Side-chain swaps in a minibinder against a PIN family toxin

The target is a putative toxin-antitoxin system toxin component of the PIN family, from Parapedobacter.

Target sequence, possibly a single domain: MARSHKKALVIDTNWYISATINRASRRTLYNLLSNPMYTILYCDELIEEYKAVILRDKFKKYIRLQQAKRFIELIIPILSFVKIKSDVRASRDSNDNYLLSLSKDGAADYLITGDPDLLVLKQYGQTKILTMKEFLEI

Starting binder sequence: MSNPFDHFSLELLERAIEKFARSVKSGDADDDTAETAVLNIEVIEAHLRAAGADPEAIARHKRRLQEVKDLYERKKAEDQ

A model of the two together, with the target as the first chain:
């Protein structure tokens, strides 16, 4: 069986939000996307969280709705879709559990996040949980 | 059996370039969205090269991308 030895990554929704408005964050994200040894996973719940955050009043001053819509529509085709089936409740913040479900059901090698509630776990199954800074220093 | 991680194709590359081209021709593209569209296309090219896709097919699409980038710059200059 000739399976590529790609590493599967889950990237926290906040990185996609940051990449929408911040050029340095966007460049970092696209450097990862461009690496053929990485596959970056997403799910419906991640997209719904992105949309929900972008619509909050505090972001409307910095992000035009059309800009956010164009960004997410451009990036989705180059991500790998996972339909979540697991009901994970390991995080103290229930809003983060879909990232753990995505990581489990997608067999992610890494979950990249700045969220302390996820970072405190250090690992979930085979998925190592770390910051973007830590991931880039591997 | 399932192939959730290997969806990059020459068809995807072509569609991404054509979407960018349409946004330029319609006047919807701006510097930010054009930069992102180019980055997406380059991601697809990088994965296709690593997977051993036909280099000439990639080169044809790269020339098409350059044509669209040139069109965008011309239209931007005309509006200034």
């Amino acid at each position: 069986m000739a399976r590529s030895h790609k590493k599967a990554l889950v990237i926290d929704t906040n990185w996609y939000i940051s990449a929408t408005i911040n050029r340095a964050s966007r460049r970092t994200l696209y450097n990862l996307l461009s690496n053929p040894m990485y596959t970056i996973l997403y799910c419906d719940e991640l997209i719904e969280e992105y949309k929900a955050v972008i619509l909050r009043d505090k972001f409307k001053k910095y992000i035009r709705l059309q800009q956010a819509k164009r960004f997410i529509e451009l990036i989705i085709p180059i991500l790998s879709f996972v339909k979540i089936k697991s009901d994970v409740r390991a995080s103290r913040d229930s809003n983060d559990n879909y990232l753990l479900s995505l990581s489990k059901d997608g067999a992610a090698d890494y979950l990249i996040t700045g969220d302390p509630d996820l970072l405190v776990l250090k690992q979930y199954g085979q998925t190592k949980i770390l910051t973007m800074k830590e991931f880039l220093e591997i | 059996m399932s192939n959730p991680f290997d969806h990059f194709s020459l068809e995807l590359l072509e569609r991404a370039i054509e979407k960018f081209a349409r946004s330029v021709k319609s006047g919807d593209a701006d510097d930010d969205t054009a930069e992102t569209a180019v980055l997406n296309i380059e991601v697809i090219e990088a994965h296709l090269r690593a997977a051993g896709a036909d280099p000439e097919a990639i080169a044809r699409h790269k020339r098409r991308l350059q044509e669209v980038k040139d069109l965008y710059e011309r239209k931007k200059a005309e509006d200034q």

All structures and effects on binding described here are computed predictions, not measurements.

Trial 1. The binder takes serine in place of Thr33, which rests against target Arg70, and lysine in place of Glu35, which forms salt bridges with target Arg23 and Arg26. Given these swaps, it is predicted to bind far worse, and the starting design remains the running best. No reliable bound arrangement emerges. Lysine probably brings repulsion where glutamate attracted the arginines, although the swaps are not separated.

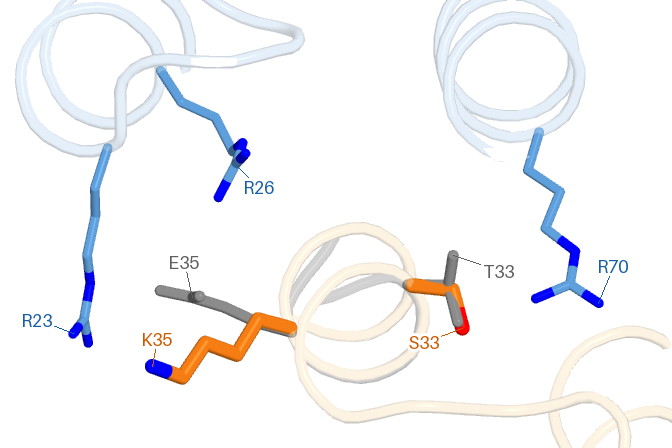
Lysine for Glu35 and serine for Thr33, overlaid on the earlier pose near target Arg23, Arg26 and Arg70, with old side chains gray, new ones orange and target residues blue. In every panel, a dashed line is a polar contact in that particular model; the text goes by what most predictions agree on, which may be fewer bonds.

Trial 2. The binder's loops receive proline in place of His7, which hydrogen-bonds to the backbone of target Pro77 and Leu79, and glutamate in place of Asp28, whose backbone hydrogen-bonds to target Arg70. Predicted binding is better, and this variant becomes the running best. Pro7 lies against target Ile78, Glu28 has no persistent partner, and binder Thr36 loses target Tyr30. Proline may stiffen the loop while adding nonpolar contact, but neither swap can be credited alone.

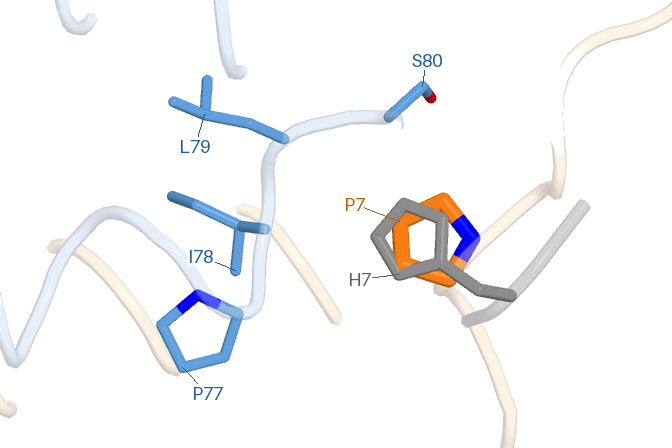
Proline for His7, with target Pro77, Ile78, Leu79 and Ser80.

Trial 3. The binder's second helix takes asparagine in place of Asp32, which pairs with target Arg26 and hydrogen-bonds to Gln67, and aspartate in place of Leu39, which touches target Tyr30. With these swaps, the modelled grip is far weaker, and both are dropped. The complex has no dependable pose. Losing a salt bridge and putting a charge against an aromatic ring could each be responsible.

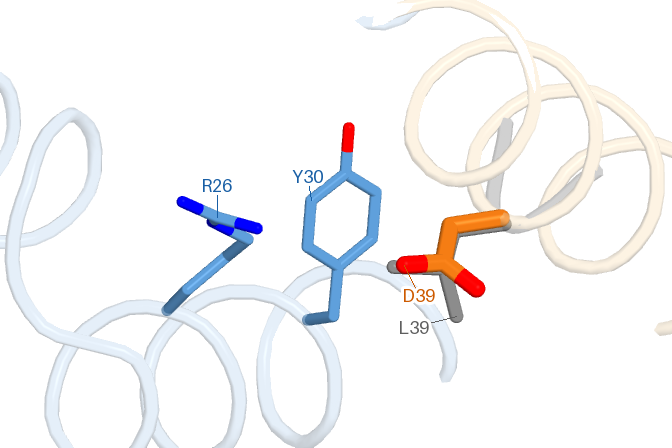
Aspartate for Leu39, overlaid on the earlier pose near target Arg26 and Tyr30.

Trial 4. The swap is isoleucine in place of binder Val43, which sits against target Tyr30, Leu33, Ser34 and Ile78. The result is likely a far poorer binder than the running best and is discarded. Ile43 touches the same residues. Elsewhere, binder Phe5 and Pro7 gain contacts, while the salt bridges from binder Asp32 to target Arg26 and from Glu35 to Arg23 disappear. The helix may sit differently, but the local contacts do not explain so large a loss.

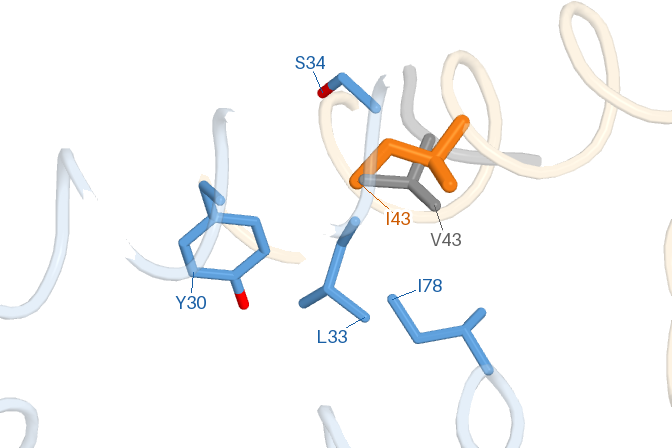
Isoleucine for Val43, with target Tyr30, Leu33, Ser34 and Ile78.

Trial 5. The binder receives valine in place of Phe8, a loop residue touching target Ile78, and phenylalanine in place of Leu12, a first-helix residue touching target Pro77. Predicted affinity falls sharply, and neither swap is kept. The binder's placement becomes uncertain. Both side chains stay hydrophobic, so shape probably matters at one or both positions.

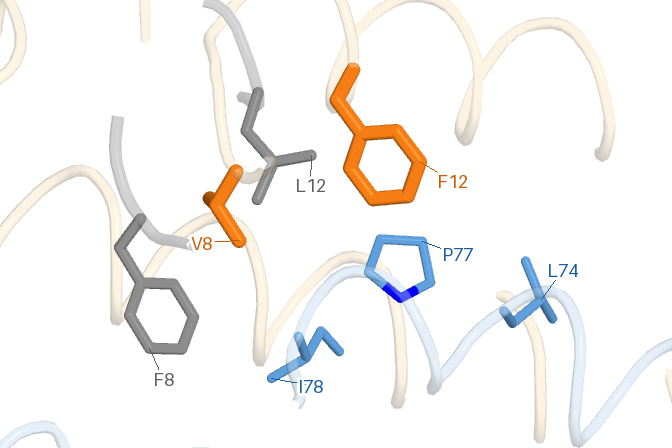
Phenylalanine for Leu12 and valine for Phe8, with target Leu74, Pro77 and Ile78.

Trial 6. The binder takes proline in place of Leu12, again changing the neighbor of target Pro77. The computed outcome is strongly negative for binding, and leucine stays. No convincing complex forms. Proline removes the leucine's nonpolar reach and, lacking a backbone amide hydrogen, may also distort the first helix.

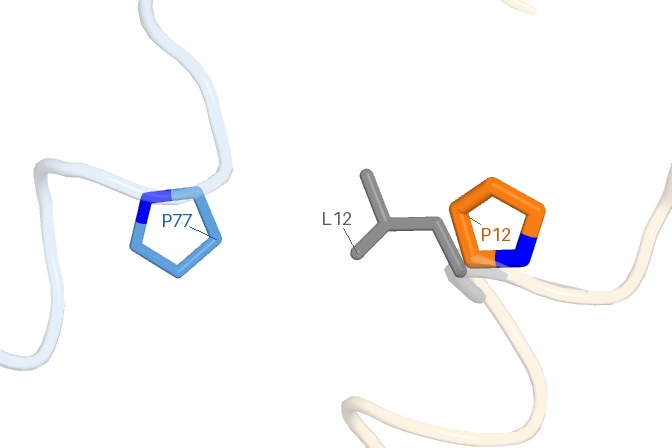
Proline for Leu12, overlaid on the earlier pose near target Pro77.

Trial 7. The swap is arginine in place of binder Glu35, currently paired with target Arg23. Given this swap, the binder is expected to bind far worse, so glutamate stays. It finds no reliable position on the target. Charge reversal is now tested alone, and the result supports the inference that this arginine-rich patch needs an acidic partner.

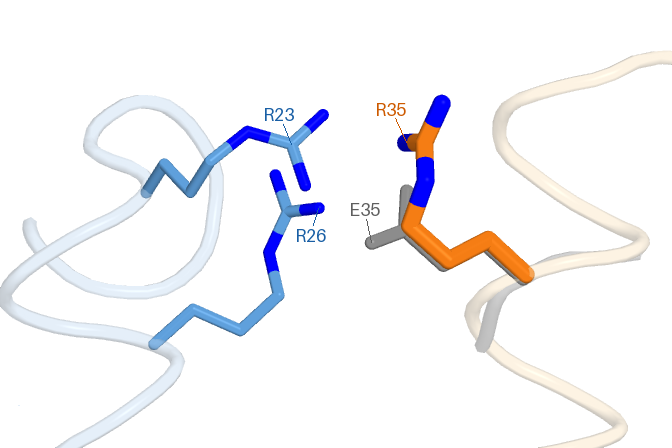
Arginine for Glu35, overlaid on the earlier pose near target Arg23 and Arg26.

Trial 8. The binder takes lysine in place of Leu12, beside target Pro77. Predicted binding is far worse than for the running best, which stands. Lys12 hydrogen-bonds to the Pro77 backbone, and binder Pro7 loses target Ile78. The polar bond apparently cannot replace leucine's nonpolar fit, which would also account for the other losses at this position.

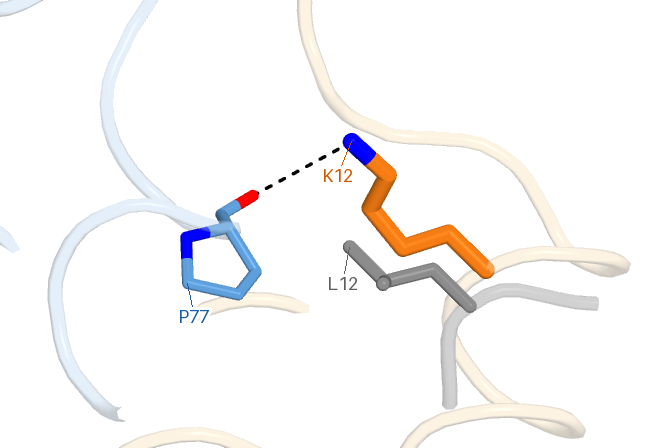
Lysine for Leu12, with target Pro77.

Trial 9. The swap is threonine in place of binder Asn40, which touches target Tyr30, Leu74 and Ile78 and hydrogen-bonds to Tyr30 and the Leu74 backbone. With threonine, the modelled grip is stronger, giving a new running best. Thr40 keeps the Tyr30 hydrogen bond and the Ile78 contact. Binder Lys19 gains a salt bridge to target Glu73, and binder Asp32 and Glu35 settle against target Arg26 and Arg23, respectively. A compact residue with a hydroxyl and a methyl group probably suits this largely nonpolar surface and lets the helix seat better.

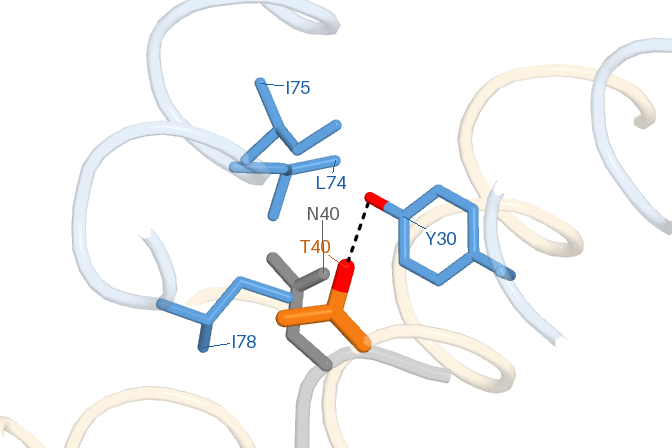
Threonine for Asn40, with target Tyr30, Leu74, Ile75 and Ile78.

Trial 10. The binder receives tyrosine in place of Phe5, which grazes target Ser80, and isoleucine in place of Lys19, the first-helix partner of target Glu73. The variant is likely a better binder and becomes the running best. Tyr5 still only grazes Ser80, while Ile19 lies against Glu73 and Leu74. Binder Leu12, Asp30 and Asp32 gain contacts with target Pro77, Gln67 and Ile21, respectively, while binder Glu28 and Thr36 lose contacts with target Arg70 and Tyr30. Covering Leu74 may be worth more than the salt bridge, though the swaps are not separated.

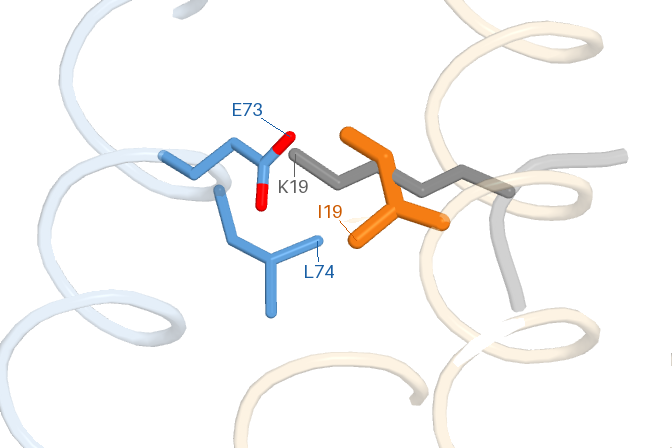
Isoleucine for Lys19, with target Glu73 and Leu74.

Trial 11. The swap is isoleucine in place of binder Glu45, a second-helix residue with no lasting target contact. Predicted affinity is about level, and the running best is unchanged. Ile45 does not engage the target either, which probably explains why its chemistry matters little.

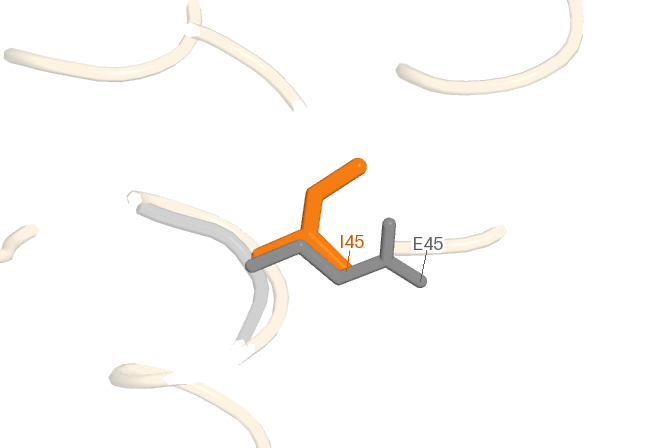
Isoleucine for Glu45, with no target residue near enough to draw.

Trial 12. The binder takes phenylalanine in place of Leu39, which touches target Arg26 and Tyr30, and threonine in place of Val43, which touches target Tyr30, Leu33, Ser34 and Ile78. The computed outcome is strongly negative for binding, and both swaps are dropped. The binder shifts, with Phe39 taking over Val43's partners and Thr43 retaining only Ile78. Binder Ile19, Asp32 and Glu35 lose packing against target Glu73, Ile21 and Arg23, respectively. The pair appears to pull the helix out of register.

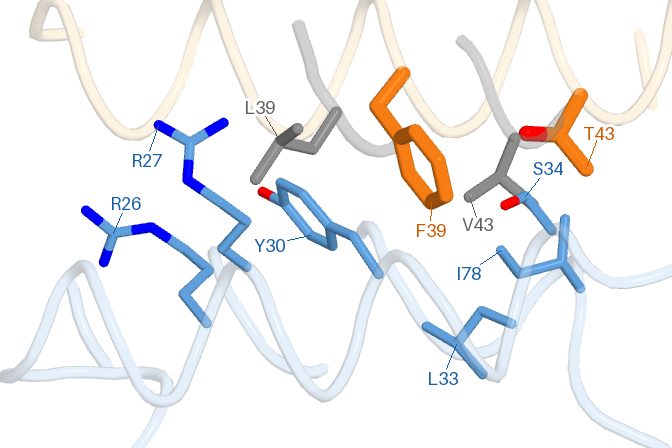
Phenylalanine for Leu39 and threonine for Val43, with target Arg26, Tyr30, Leu33, Ser34 and Ile78.

Trial 13. The binder's N-terminal loop receives leucine in place of Asn3, which has no regular target partner, and phenylalanine in place of Tyr5, which brushes target Ser80. Given these swaps, it will likely bind much as before, and neither is kept. The new residues make no lasting contact, though the backbone of binder Glu28 gains a hydrogen bond to target Arg64. Since restoring Phe5 alongside Leu3 costs nothing evident, Ile19 is the likelier source of the gain in trial 10.

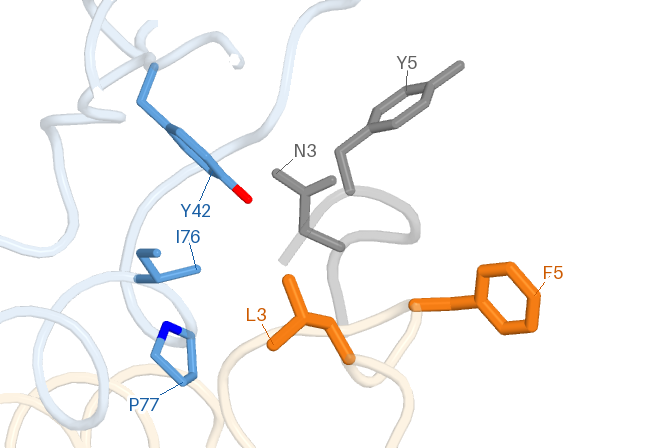
Phenylalanine for Tyr5 and leucine for Asn3, with the old binder overlaid on the new pose near target Tyr42, Ile76 and Pro77.

Trial 14. The swap is tyrosine in place of binder Glu35, which now forms salt bridges with target Arg23, Arg26 and Arg27. Predicted binding is far worse, and the running best stands. Tyr35 only skims Arg26. Binder Ile19 loses target Glu73 and Leu74, and binder Asp32 loses target Ile21. Because a neutral ring also does poorly, the negative charge itself seems to be needed.

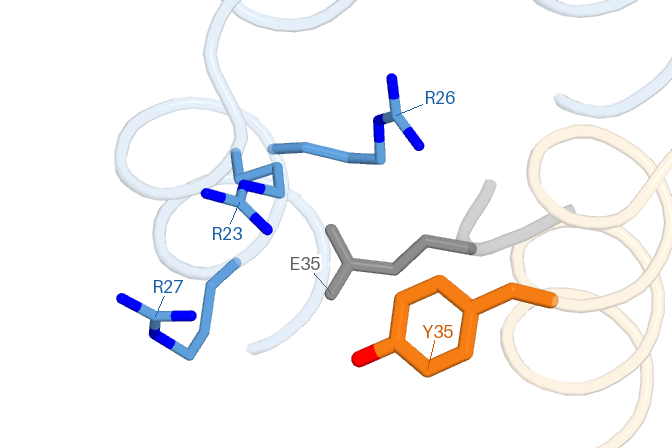
Tyrosine for Glu35, with target Arg23, Arg26 and Arg27.

Trial 15. The binder takes tyrosine in place of Val43, amid target Tyr30, Leu33, Ser34 and Ile78. With this swap, the modelled grip is about the same, and valine is retained. Tyr43 keeps these contacts except Tyr30. Binder His47 loses target Leu33 and Pro36, while binder Glu28 gains a backbone hydrogen bond to target Arg64. Bulk alone therefore cannot explain the isoleucine result, and the contacts leave the difference unresolved.

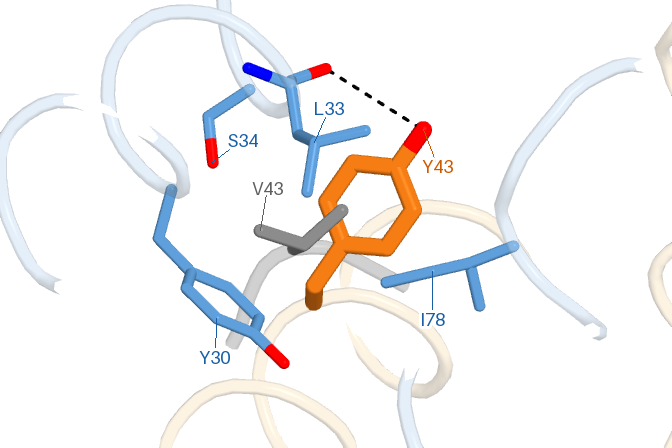
Tyrosine for Val43, with target Tyr30, Leu33, Ser34 and Ile78.

Trial 16. The swap is tryptophan in place of binder Thr40, which hydrogen-bonds to target Tyr30 and touches Tyr30, Leu74 and Ile78. The variant is likely a far poorer binder and is discarded. Trp40 reaches target Arg26, Leu29, Tyr30, Leu33, Phe71, Leu74 and Ile75, but the hydrogen bond is gone. Binder Asp30 and Asp32 also lose their hydrogen bonds to target Gln67. Despite its broad contact, the large ring probably unseats the helix.

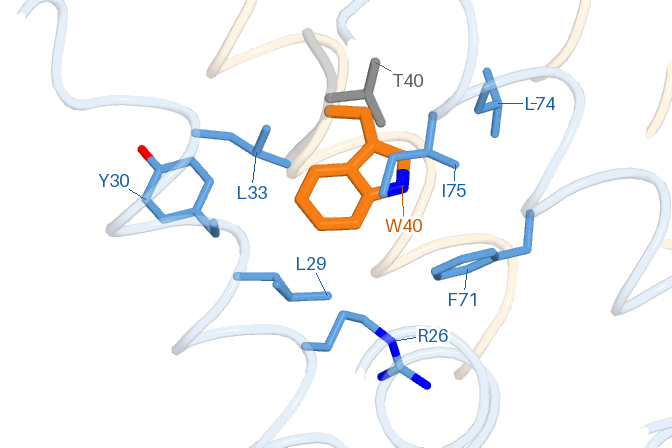
Tryptophan for Thr40, with target Arg26, Leu29, Tyr30, Leu33, Phe71, Leu74 and Ile75.

Trial 17. The binder takes isoleucine in place of Asp32, which engages target Ile21, Arg26 and Gln67, and leucine in place of Thr36, which hydrogen-bonds to target Arg26 and touches Phe71 and Leu74. Predicted affinity falls, and neither swap is kept. Ile32 touches only Gln67, while Leu36 lies against Arg26, Tyr30 and Phe71. Nonpolar packing apparently does not make up for the polar bonds to Arg26 and Gln67, although each swap's share is unknown.

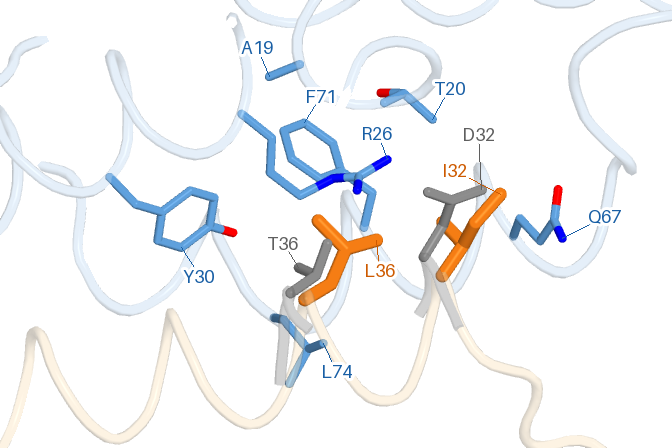
Leucine for Thr36 and isoleucine for Asp32, with target Arg26, Tyr30, Gln67, Phe71 and Leu74.

The best design overall comes from trial 10 and carries Tyr5, Pro7, Ile19, Glu28 and Thr40. Its interface is confidently modelled, and it is predicted to bind far better than the starting design.

Final binder sequence: MSNPYDPFSLELLERAIEIFARSVKSGEADDDTAETAVLTIEVIEAHLRAAGADPEAIARHKRRLQEVKDLYERKKAEDQ

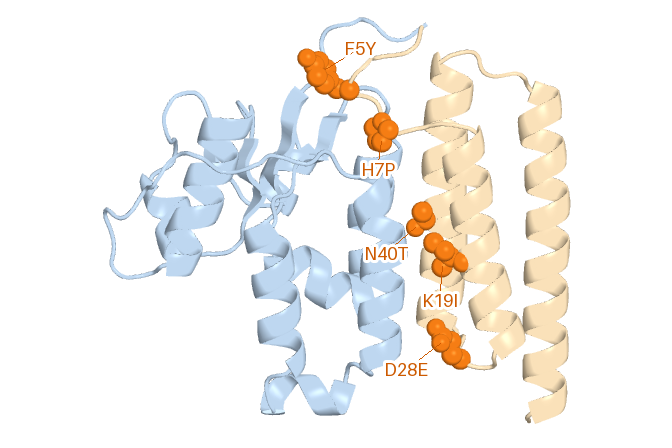
The final complex, with the target pale blue, the binder pale orange and side chains that differ from the start as orange spheres.

The predictions favor a binder with acidic residues facing the target's arginines. Binder Glu35, against target Arg23, Arg26 and Arg27, has the clearest support. Binder Asp32 and Thr36 add polar bonds to target Arg26, and in the final model binder Glu28 and Asp30 pair with target Arg70 and Arg64.

Over the nonpolar surface around target Tyr30, Leu33, Leu74, Pro77 and Ile78, the predictions favor closely fitted side chains: a small hydrogen-bonding threonine at binder position 40 and leucine at 12, supported by Pro7, Phe8, Ile19, Leu39 and Val43. Binder positions 3, 5 and 45 appear to matter little. The predictions argue against a basic or aromatic residue at 35, proline or lysine at 12, tryptophan at 40 and isoleucine at 43, and against making 32 and 36 both hydrophobic.